The target was a DsrE family protein from Marinomonas mediterranea.

Target sequence: MQKTLILFSSSPYETTSAKEGLDLALVLGTFEQPVSLAFSGDGVSLLLEEQLPEKAQGKHLYKLLDGLEFYDIEEIYALEFDLELYSPKHAVWSGVTAVDENAWSKILREHSQIIRF

Starting antibody Fv, numbered sequentially along each chain: VH: EVQLVESGGALVQPGRSLRLSCAASGFTFIIYVMHWVRQAPGKGLEWVSGIVVKVGVTGYADSVKGRFTISRDNAKNSLYLQVNSLRAEDTALYYCVKGPYPFGDWEDSGMYLDYWGQGTLVTVSS VL: DIVMTQFPLSLPVTPGEPASISCRSSQSLLKKGRISVLDWYLQKPGQSPQLLIYLASNRASGVPDRFSGSGSGTDFTLKISRVEAEDVGVYYCMQSRRGHTFGQGTRLEIK

The two are predicted to dock like this:
């Protein structure tokens, strides 16, 4: 079957698109579709434990991450370079696997469908 | 009021194809999950396929994978099921079904099937 | 795949008396610890199925309060406190934790 990757590259504090991407991942789990999540650029800010909760959606989005294992979504990646821009001052959500650029490119090539948020 | 009207069912020979349609009205079609559920004569219910209308992501029961294709036309508020390589066991009444809004509170979002059409009958017989 | 098993398969009842239908899943239907994704449907003679109960215990809009759902995890029960003639039909449970799977149905009849 085809593999779907949901790519988060926009800040969750500036748009509603990250919530829509997480909701889609949960629906794909119900459809028993293989789904991976990947975070790059400003999208990695969703993975930071001390998010800015006063923004409309930040605290709700972080709590959704804790539920992903209950929906059997275990392939969750972030681009190491982007995480390193944030990581010295912030705890990173423990369920993500940091990957280098070579692994990142391989992951993208392994997925037949990529949906960006 | 939600209305779902199916069409396209017919009597056909094994190996043939049909396209089932469902005209939807009374709700904002694009924001929901839509489904096909079938019921063989005198038998129980079987989920066939679903689609997240906005983005077009689909799911299929194992019994129909590779033979059936769910699709939609957002401009026409219409759901489709292309049923290919039909077999005797595909004989059933095919229901168009609306699921709930999927993008609400995720902790309470079940995938229950809240509105059902009247069905369109597909009979596969030699 | 999650297998859904209903019992009894046939349930004759006297009007005015209670009825109880059981549904068991081969795997837990819990989502995020406490929410069971188990729904109940009624298909009256000659009609399409209609939703009765969603998420184990919530009545759908317009469903009389004589219908109630209970249970969690793998074992679920639909109860009708006083059966009326209009309640005849086939009752199906359905899980949506992994895919969508219906039970075999329970035919409720007036004896």
């Amino acid at each position: 079957m085809q593999k779907t990757l949901i790519l988060f590259s926009s800040s969750p504090y500036e748009t509603t698109s990250a919530k829509e991407g997480l909701d889609l991942a949960l629906v794909l789990g119900t459809f028993e579709q293989p789904v991976s999540l990947a975070f790059s650029g400003d999208g990695v800010s969703l993975l930071l434990e001390e998010q800015l909760p006063e923004k409309a959606q930040g605290k709700h989005l972080y709590k959704l991450l804790d539920g992903l294992e209950f929906y059997d979504i275990e392939e969750i990646y972030a681009l190491e370079f982007d995480l390193e821009l944030y990581s010295p001052k912030h705890a990173v959500w423990s369920g993500v696997t940091a990957v280098d650029e070579n692994a990142w490119s391989k992951i993208l090539r392994e997925h037949s469908q990529i949906i960006r948020f | 009021e939600v209305q779902l009207v199916e069409s396209g069912g017919a009597l056909v020979q094994p190996g043939r194809s049909l396209r089932l349609s469902c005209a939807a009205s009374g709700f904002t079609f694009i924001i929901y999950v839509m489904h096909w559920v079938r019921q063989a004569p005198g038998k129980g219910l079987e989920w066939v396929s679903g689609i997240v209308v906005k983005v077009g992501v689909t799911g299929y029961a194992d019994s129909v994978k590779g033979r059936f294709t769910i699709s939609r036309d957002n401009a026409k508020n219409s759901l489709y099921l292309q049923v290919n390589s039909l077999r005797a066991e595909d004989t059933a009444l095919y229901y168009c079904v609306k699921g709930p809004y999927p993008f609400g509170d995720w902790e309470d979002s079940g995938m229950y099937l809240d509105y059902w059409g009247q069905g369109t009958l597909v009979t596969v017989s030699s | 795949d999650i297998v859904m098993t209903q019992f009894p398969l046939s349930l004759p009842v006297t009007p005015g008396e209670p009825a109880s239908i059981s549904c068991r899943s081969s795997q837990s239907l819990l989502k995020k610890g406490r929410i069971s994704v188990l729904d109940w449907y009624l298909q009256k003679p000659g009609q399409s199925p209609q939703l009765l109960i969603y998420l184990a215990s919530n009545r759908a809009s317009g469903v009389p309060d004589r219908f109630s759902g209970s249970g969690s995890g793998t074992d679920f029960t639909l109860k009708i406190s006083r059966v009326e003639a209009e309640d005849v039909g086939v009752y199906y449970c359905m899980q949506s934790r992994r895919g969508h799977t219906f039970g075999q149905g329970t035919r409720l009849e007036i004896k």

All structures and binding effects described here were predicted by computation, and none were measured.

## Mutant 1: heavy-chain G59L and F103I

Gly59 in CDR-H2 became leucine and Phe103 in CDR-H3 became isoleucine. Neither had assignable contacts, because the starting design had no reliable placement on the target. Modelled with the target, this mutant seemed a weaker binder than the start, which remained the running best. Its placement was also uncertain, so neither change could be singled out.

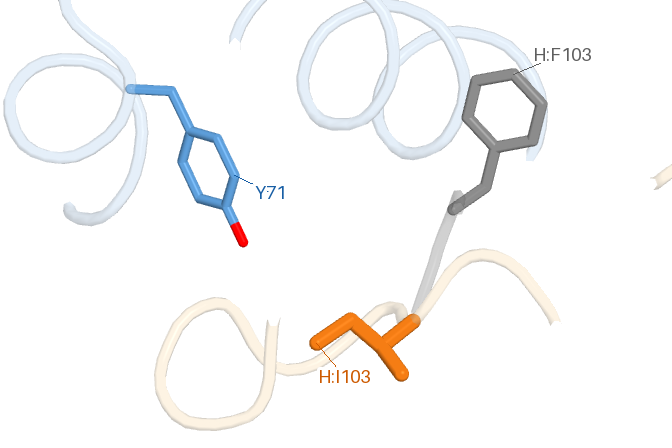
Heavy-chain F103I near target Tyr71, with the old binder laid onto the new pose, the old side chain gray, the new one orange and target residues blue. Throughout, dashed lines are the polar contacts of just the one model drawn; the text follows the consensus of the predictions, so the two can differ.

## Mutant 2: heavy-chain G50I

Gly50 in CDR-H2, with no known contacts, gained a branched side chain. G50I was predicted to weaken binding and was dropped. No dependable pose emerged to show why.

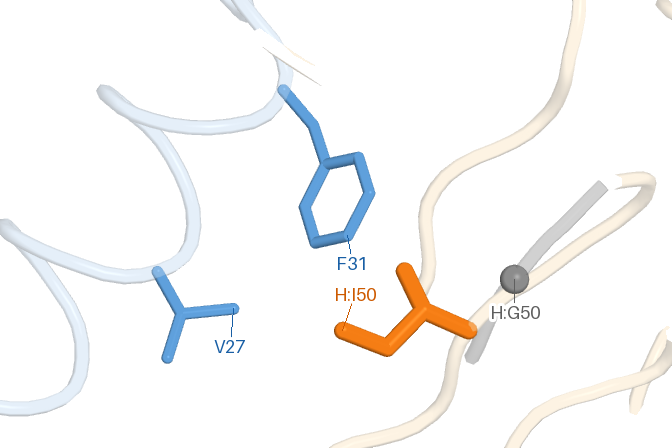
Heavy-chain G50I with target Val27 and Phe31.

## Mutant 3: heavy-chain V33L

Val33 in CDR-H1, also without known partners, grew by one carbon. The change left predicted affinity about where it was and was not kept. The binder still had no settled position.

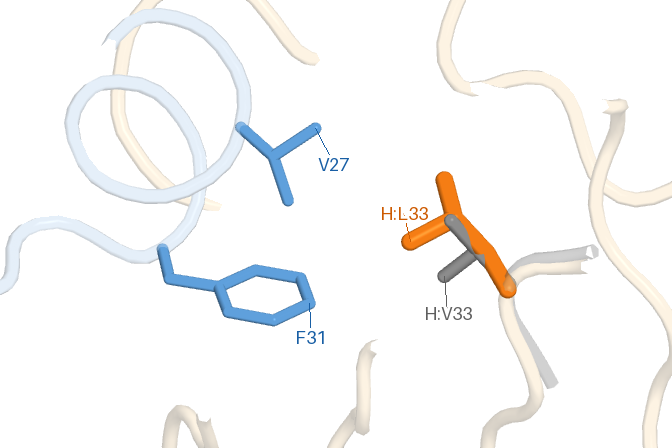
Heavy-chain V33L with target Val27 and Phe31.

## Mutant 4: heavy-chain G104L

Leucine replaced Gly104 in CDR-H3, whose contacts were likewise unknown. Applied to this binder, G104L was predicted to be roughly neutral, so glycine stayed. The added hydrophobic surface did not resolve the pose.

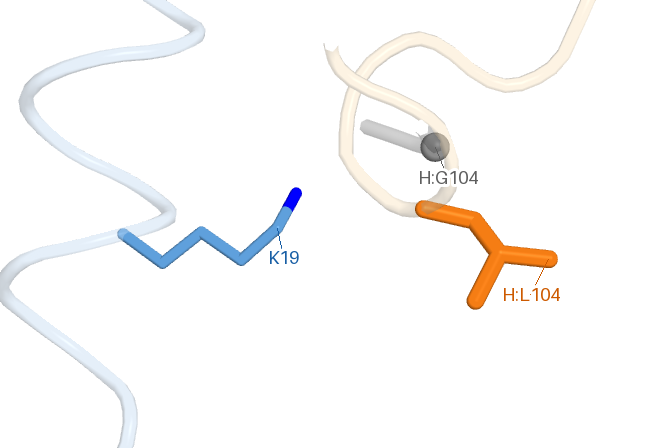
Heavy-chain G104L with target Lys19.

## Mutant 5: heavy-chain G50M

Gly50, still without an assignable partner, became a flexible methionine. Predicted affinity slipped, and the change was discarded. Both larger residues had now fared worse than glycine, perhaps for lack of room, though no trustworthy pose supported that inference.

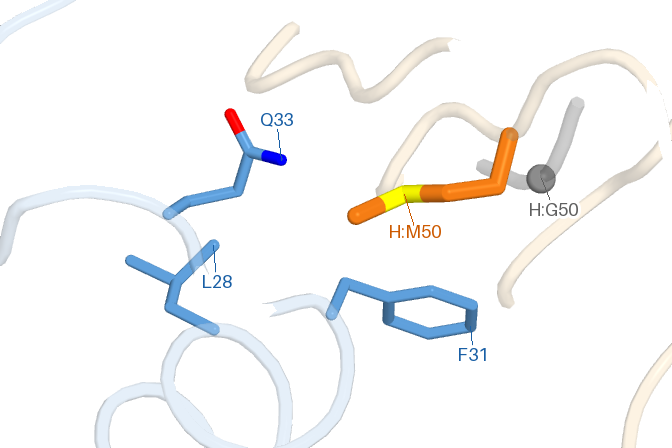
Heavy-chain G50M with target Leu28, Phe31 and Gln33.

## Mutant 6: heavy-chain G50I and V55A

G50I returned alongside a trimming of Val55, another CDR-H2 residue with no established contacts. The mutant was computed to be a worse binder than the running best and was set aside. Its pose was unresolved, and since G50I had lost on its own, this said little about V55A.

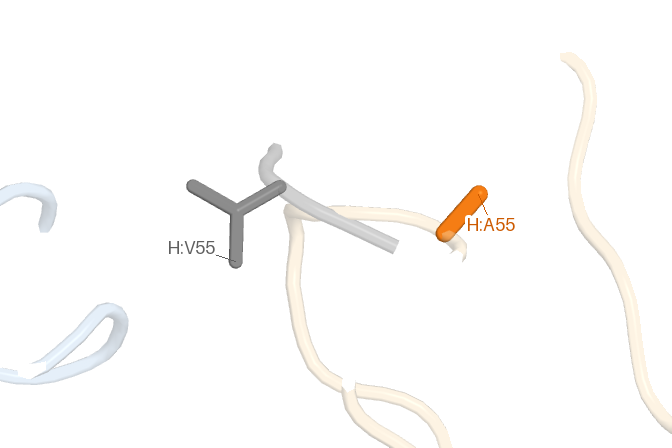
Heavy-chain V55A, with the old binder laid onto the new pose and no target residue close enough to draw.

## Mutant 7: heavy-chain K54T and V57Q

In CDR-H2, Lys54 lost its charge and Val57 became polar. Neither had defined contacts beforehand. In the modelled complex this mutant appeared to bind more weakly, so the start remained the running best. There were again no reliable contacts to explain the loss.

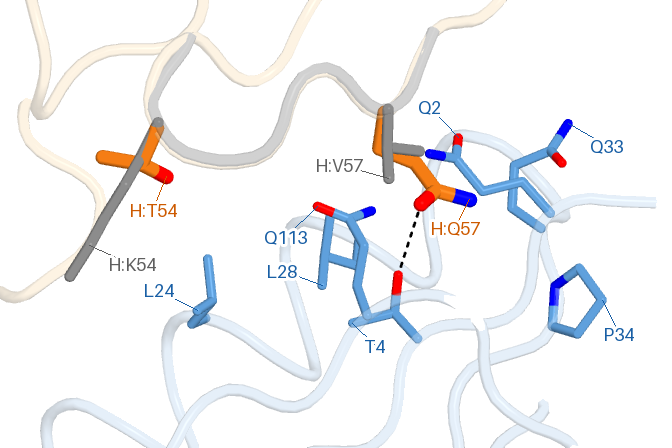
Heavy-chain K54T and V57Q with target Gln2, Thr4, Leu24, Leu28, Gln33, Pro34 and Gln113, the old binder laid onto the new pose.

## Mutant 8: light-chain K31I

Isoleucine replaced Lys31 in CDR-L1, which had no identifiable partner. K31I was predicted to strengthen binding, and this mutant became the running best.

The binder now had a credible pose, with Ile31 resting against target Phe70 and Tyr71. Burying lysine's charge is costly, whereas isoleucine can cover aromatic rings without that penalty. This probably gave the binder an anchor.

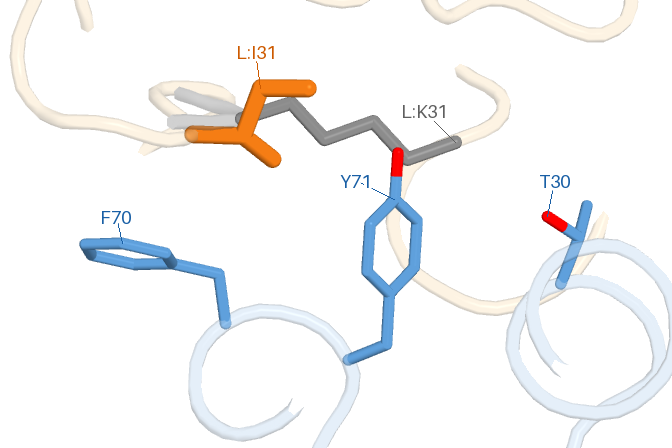
Light-chain K31I with target Thr30, Phe70 and Tyr71.

## Mutant 9: heavy-chain V52G

Val52 in CDR-H2 lay against target Leu24 and Val27, and glycine removed its side chain. Predicted affinity fell sharply, so valine was retained.

The mutant no longer had a reliable pose. The likely cause was lost hydrophobic packing against the target helix, possibly compounded by a floppier loop.

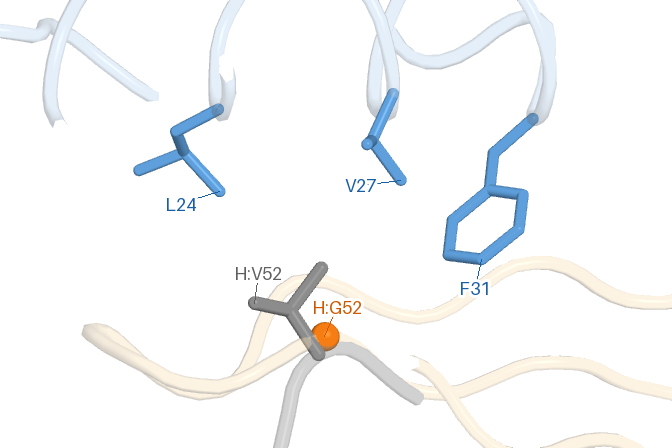
Heavy-chain V52G with target Leu24, Val27 and Phe31, the mutant laid onto the earlier design's pose.

## Mutant 10: light-chain R97L

Arg97 in CDR-L3, which hydrogen-bonded to the backbone of target Phe70, became leucine. The change was predicted to be highly beneficial for binding and joined K31I in the running best.

Leu97 packed against target Phe70 and Tyr71. Neighboring light-chain Arg98 took over the hydrogen bond to the Phe70 backbone and contacted target Asp72, while the heavy-chain Gly104 backbone gained a hydrogen bond to target Lys19. The aromatic patch seemed again to prefer a hydrocarbon to a charge, and the binder got that packing while keeping a bond to Phe70.

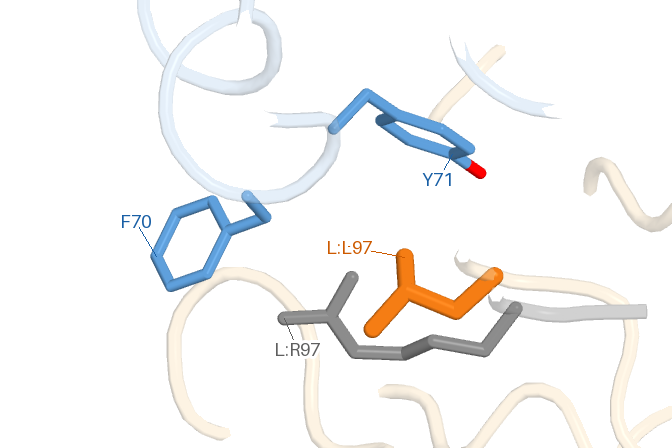
Light-chain R97L with target Phe70 and Tyr71.

## Mutant 11: light-chain R98K and H100L

Both changes fell in CDR-L3. Arg98 had touched target Glu32 and Asp72, salt-bridged to Asp72 and hydrogen-bonded to the Phe70 backbone. His100 had leaned on target Phe31. With the two changes, predicted affinity climbed, and both were carried forward.

Lys98 kept the Glu32 contact and the salt bridge but lost the backbone bond, and Leu100 only grazed target Thr30. The gains appeared in the heavy chain, where the Gly104 backbone bonded to target Asp23, Trp106 met target Val27 and Met111 met target Phe31. The pair may have let CDR-H3 seat more closely, but neither change was tested alone.

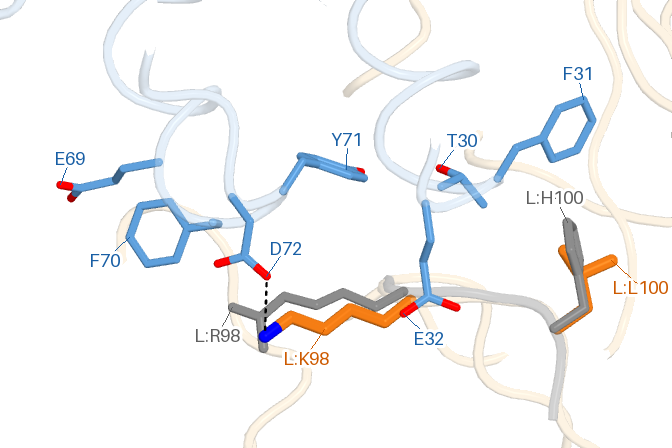
Light-chain R98K and H100L with target Thr30, Phe31, Glu32, Glu69, Phe70, Tyr71 and Asp72.

## Mutant 12: heavy-chain F103W and W106F

Two CDR-H3 aromatics traded identities. Phe103 had touched target Glu20, and Trp106 had covered target Asp23, Leu26 and Val27. The mutant was computed to be a better binder than the running best and replaced it.

Trp103 kept Glu20 and also reached target Leu24 and Phe117. Phe106 retained all three packing partners and added a hydrogen bond from its backbone to Asp23. Plausibly the larger ring filled spare room while the smaller one let the loop draw closer, although the credit belonged to the pair.

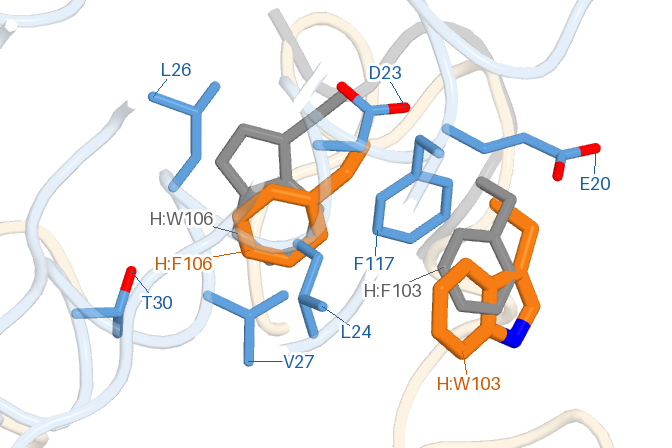
Heavy-chain F103W and W106F with target Glu20, Asp23, Leu24, Leu26, Val27, Thr30 and Phe117.

## Mutant 13: heavy-chain I30T and D108K

Ile30 in CDR-H1 became polar, and the charge of Asp108 in CDR-H3 was reversed. Neither had been in consistent contact with the target. Modelled in the complex, the mutant seemed no different as a binder, and the running best stood. The new residues made no lasting contacts either, which probably explained the indifference.

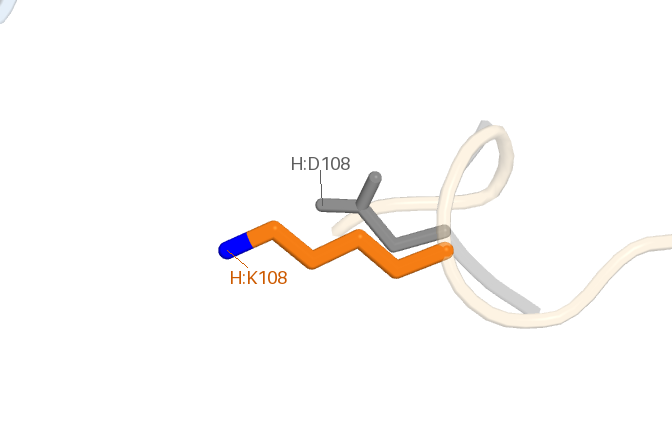
Heavy-chain D108K, with no target residue close enough to draw.

## Mutant 14: heavy-chain T58I

Thr58 in CDR-H2, which only brushed target Phe31 and Gln33, became isoleucine. T58I was predicted to leave binding essentially as it was and was not adopted. Ile58 skimmed the same two residues, presumably burying too little surface to matter.

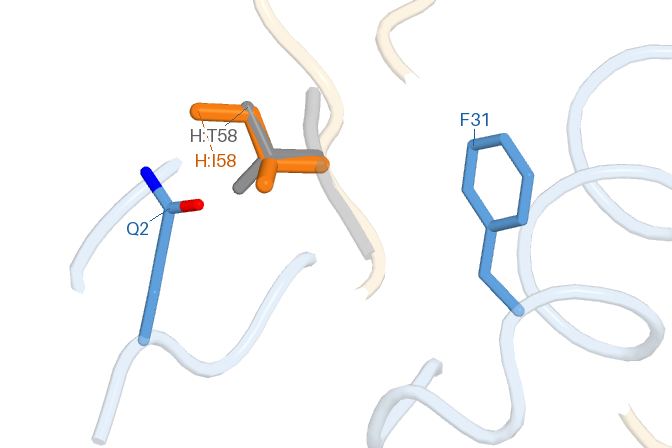
Heavy-chain T58I with target Gln2 and Phe31.

## What this target wanted

The overall best was mutant 12, carrying light-chain K31I, R97L, R98K and H100L with heavy-chain F103W and W106F. It had a confidently modelled interface and was predicted to bind far better than the start.

Final sequence: VH: EVQLVESGGALVQPGRSLRLSCAASGFTFIIYVMHWVRQAPGKGLEWVSGIVVKVGVTGYADSVKGRFTISRDNAKNSLYLQVNSLRAEDTALYYCVKGPYPWGDFEDSGMYLDYWGQGTLVTVSS VL: DIVMTQFPLSLPVTPGEPASISCRSSQSLLIKGRISVLDWYLQKPGQSPQLLIYLASNRASGVPDRFSGSGSGTDFTLKISRVEAEDVGVYYCMQSLKGLTFGQGTRLEIK

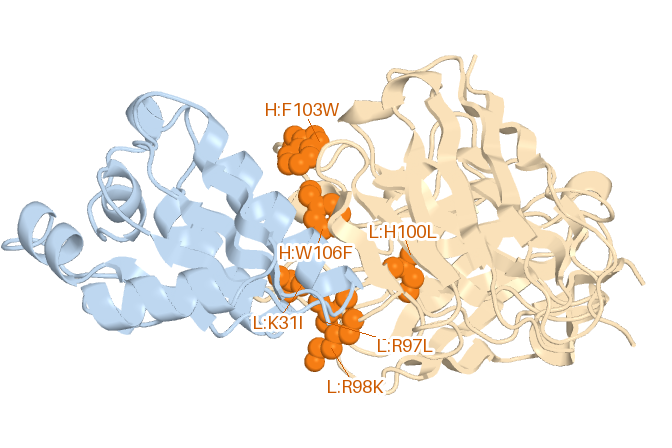
The whole final complex, with the target pale blue, the binder pale orange and side chains that differ from the start as orange spheres.

The predictions favored hydrophobic cover over two helical patches. At target Phe70 and Tyr71, that meant aliphatic residues at light-chain 31 and 97, with Ile31 finally touching both rings and Leu97 touching Tyr71. Across target Leu24 to Phe31, it meant heavy-chain Val52, Val57, Trp103, Phe106 and Met111, with heavy-chain His35 and framework Trp47 also against Phe31.

Polar contacts complemented this packing. The backbone of heavy-chain residues 104 to 106 hydrogen-bonded to target Asp23, and the light-chain Gly99 backbone bonded to target Thr30 and Glu32. Salt bridges joined heavy-chain Asp105 to target Lys59 and light-chain Lys98 to target Asp72. Light-chain Asp1 sat near the like-charged target Glu32, a possible repulsion that went untested.

The predictions argued against positive charges at light-chain 31 and 97 and against stripping the side chain from heavy-chain Val52. Enlarging heavy-chain Gly50 also fared poorly, though it was only tried before the pose settled. The changes at heavy-chain 30, 58 and 108, which had little or no target contact, offered no predicted gain.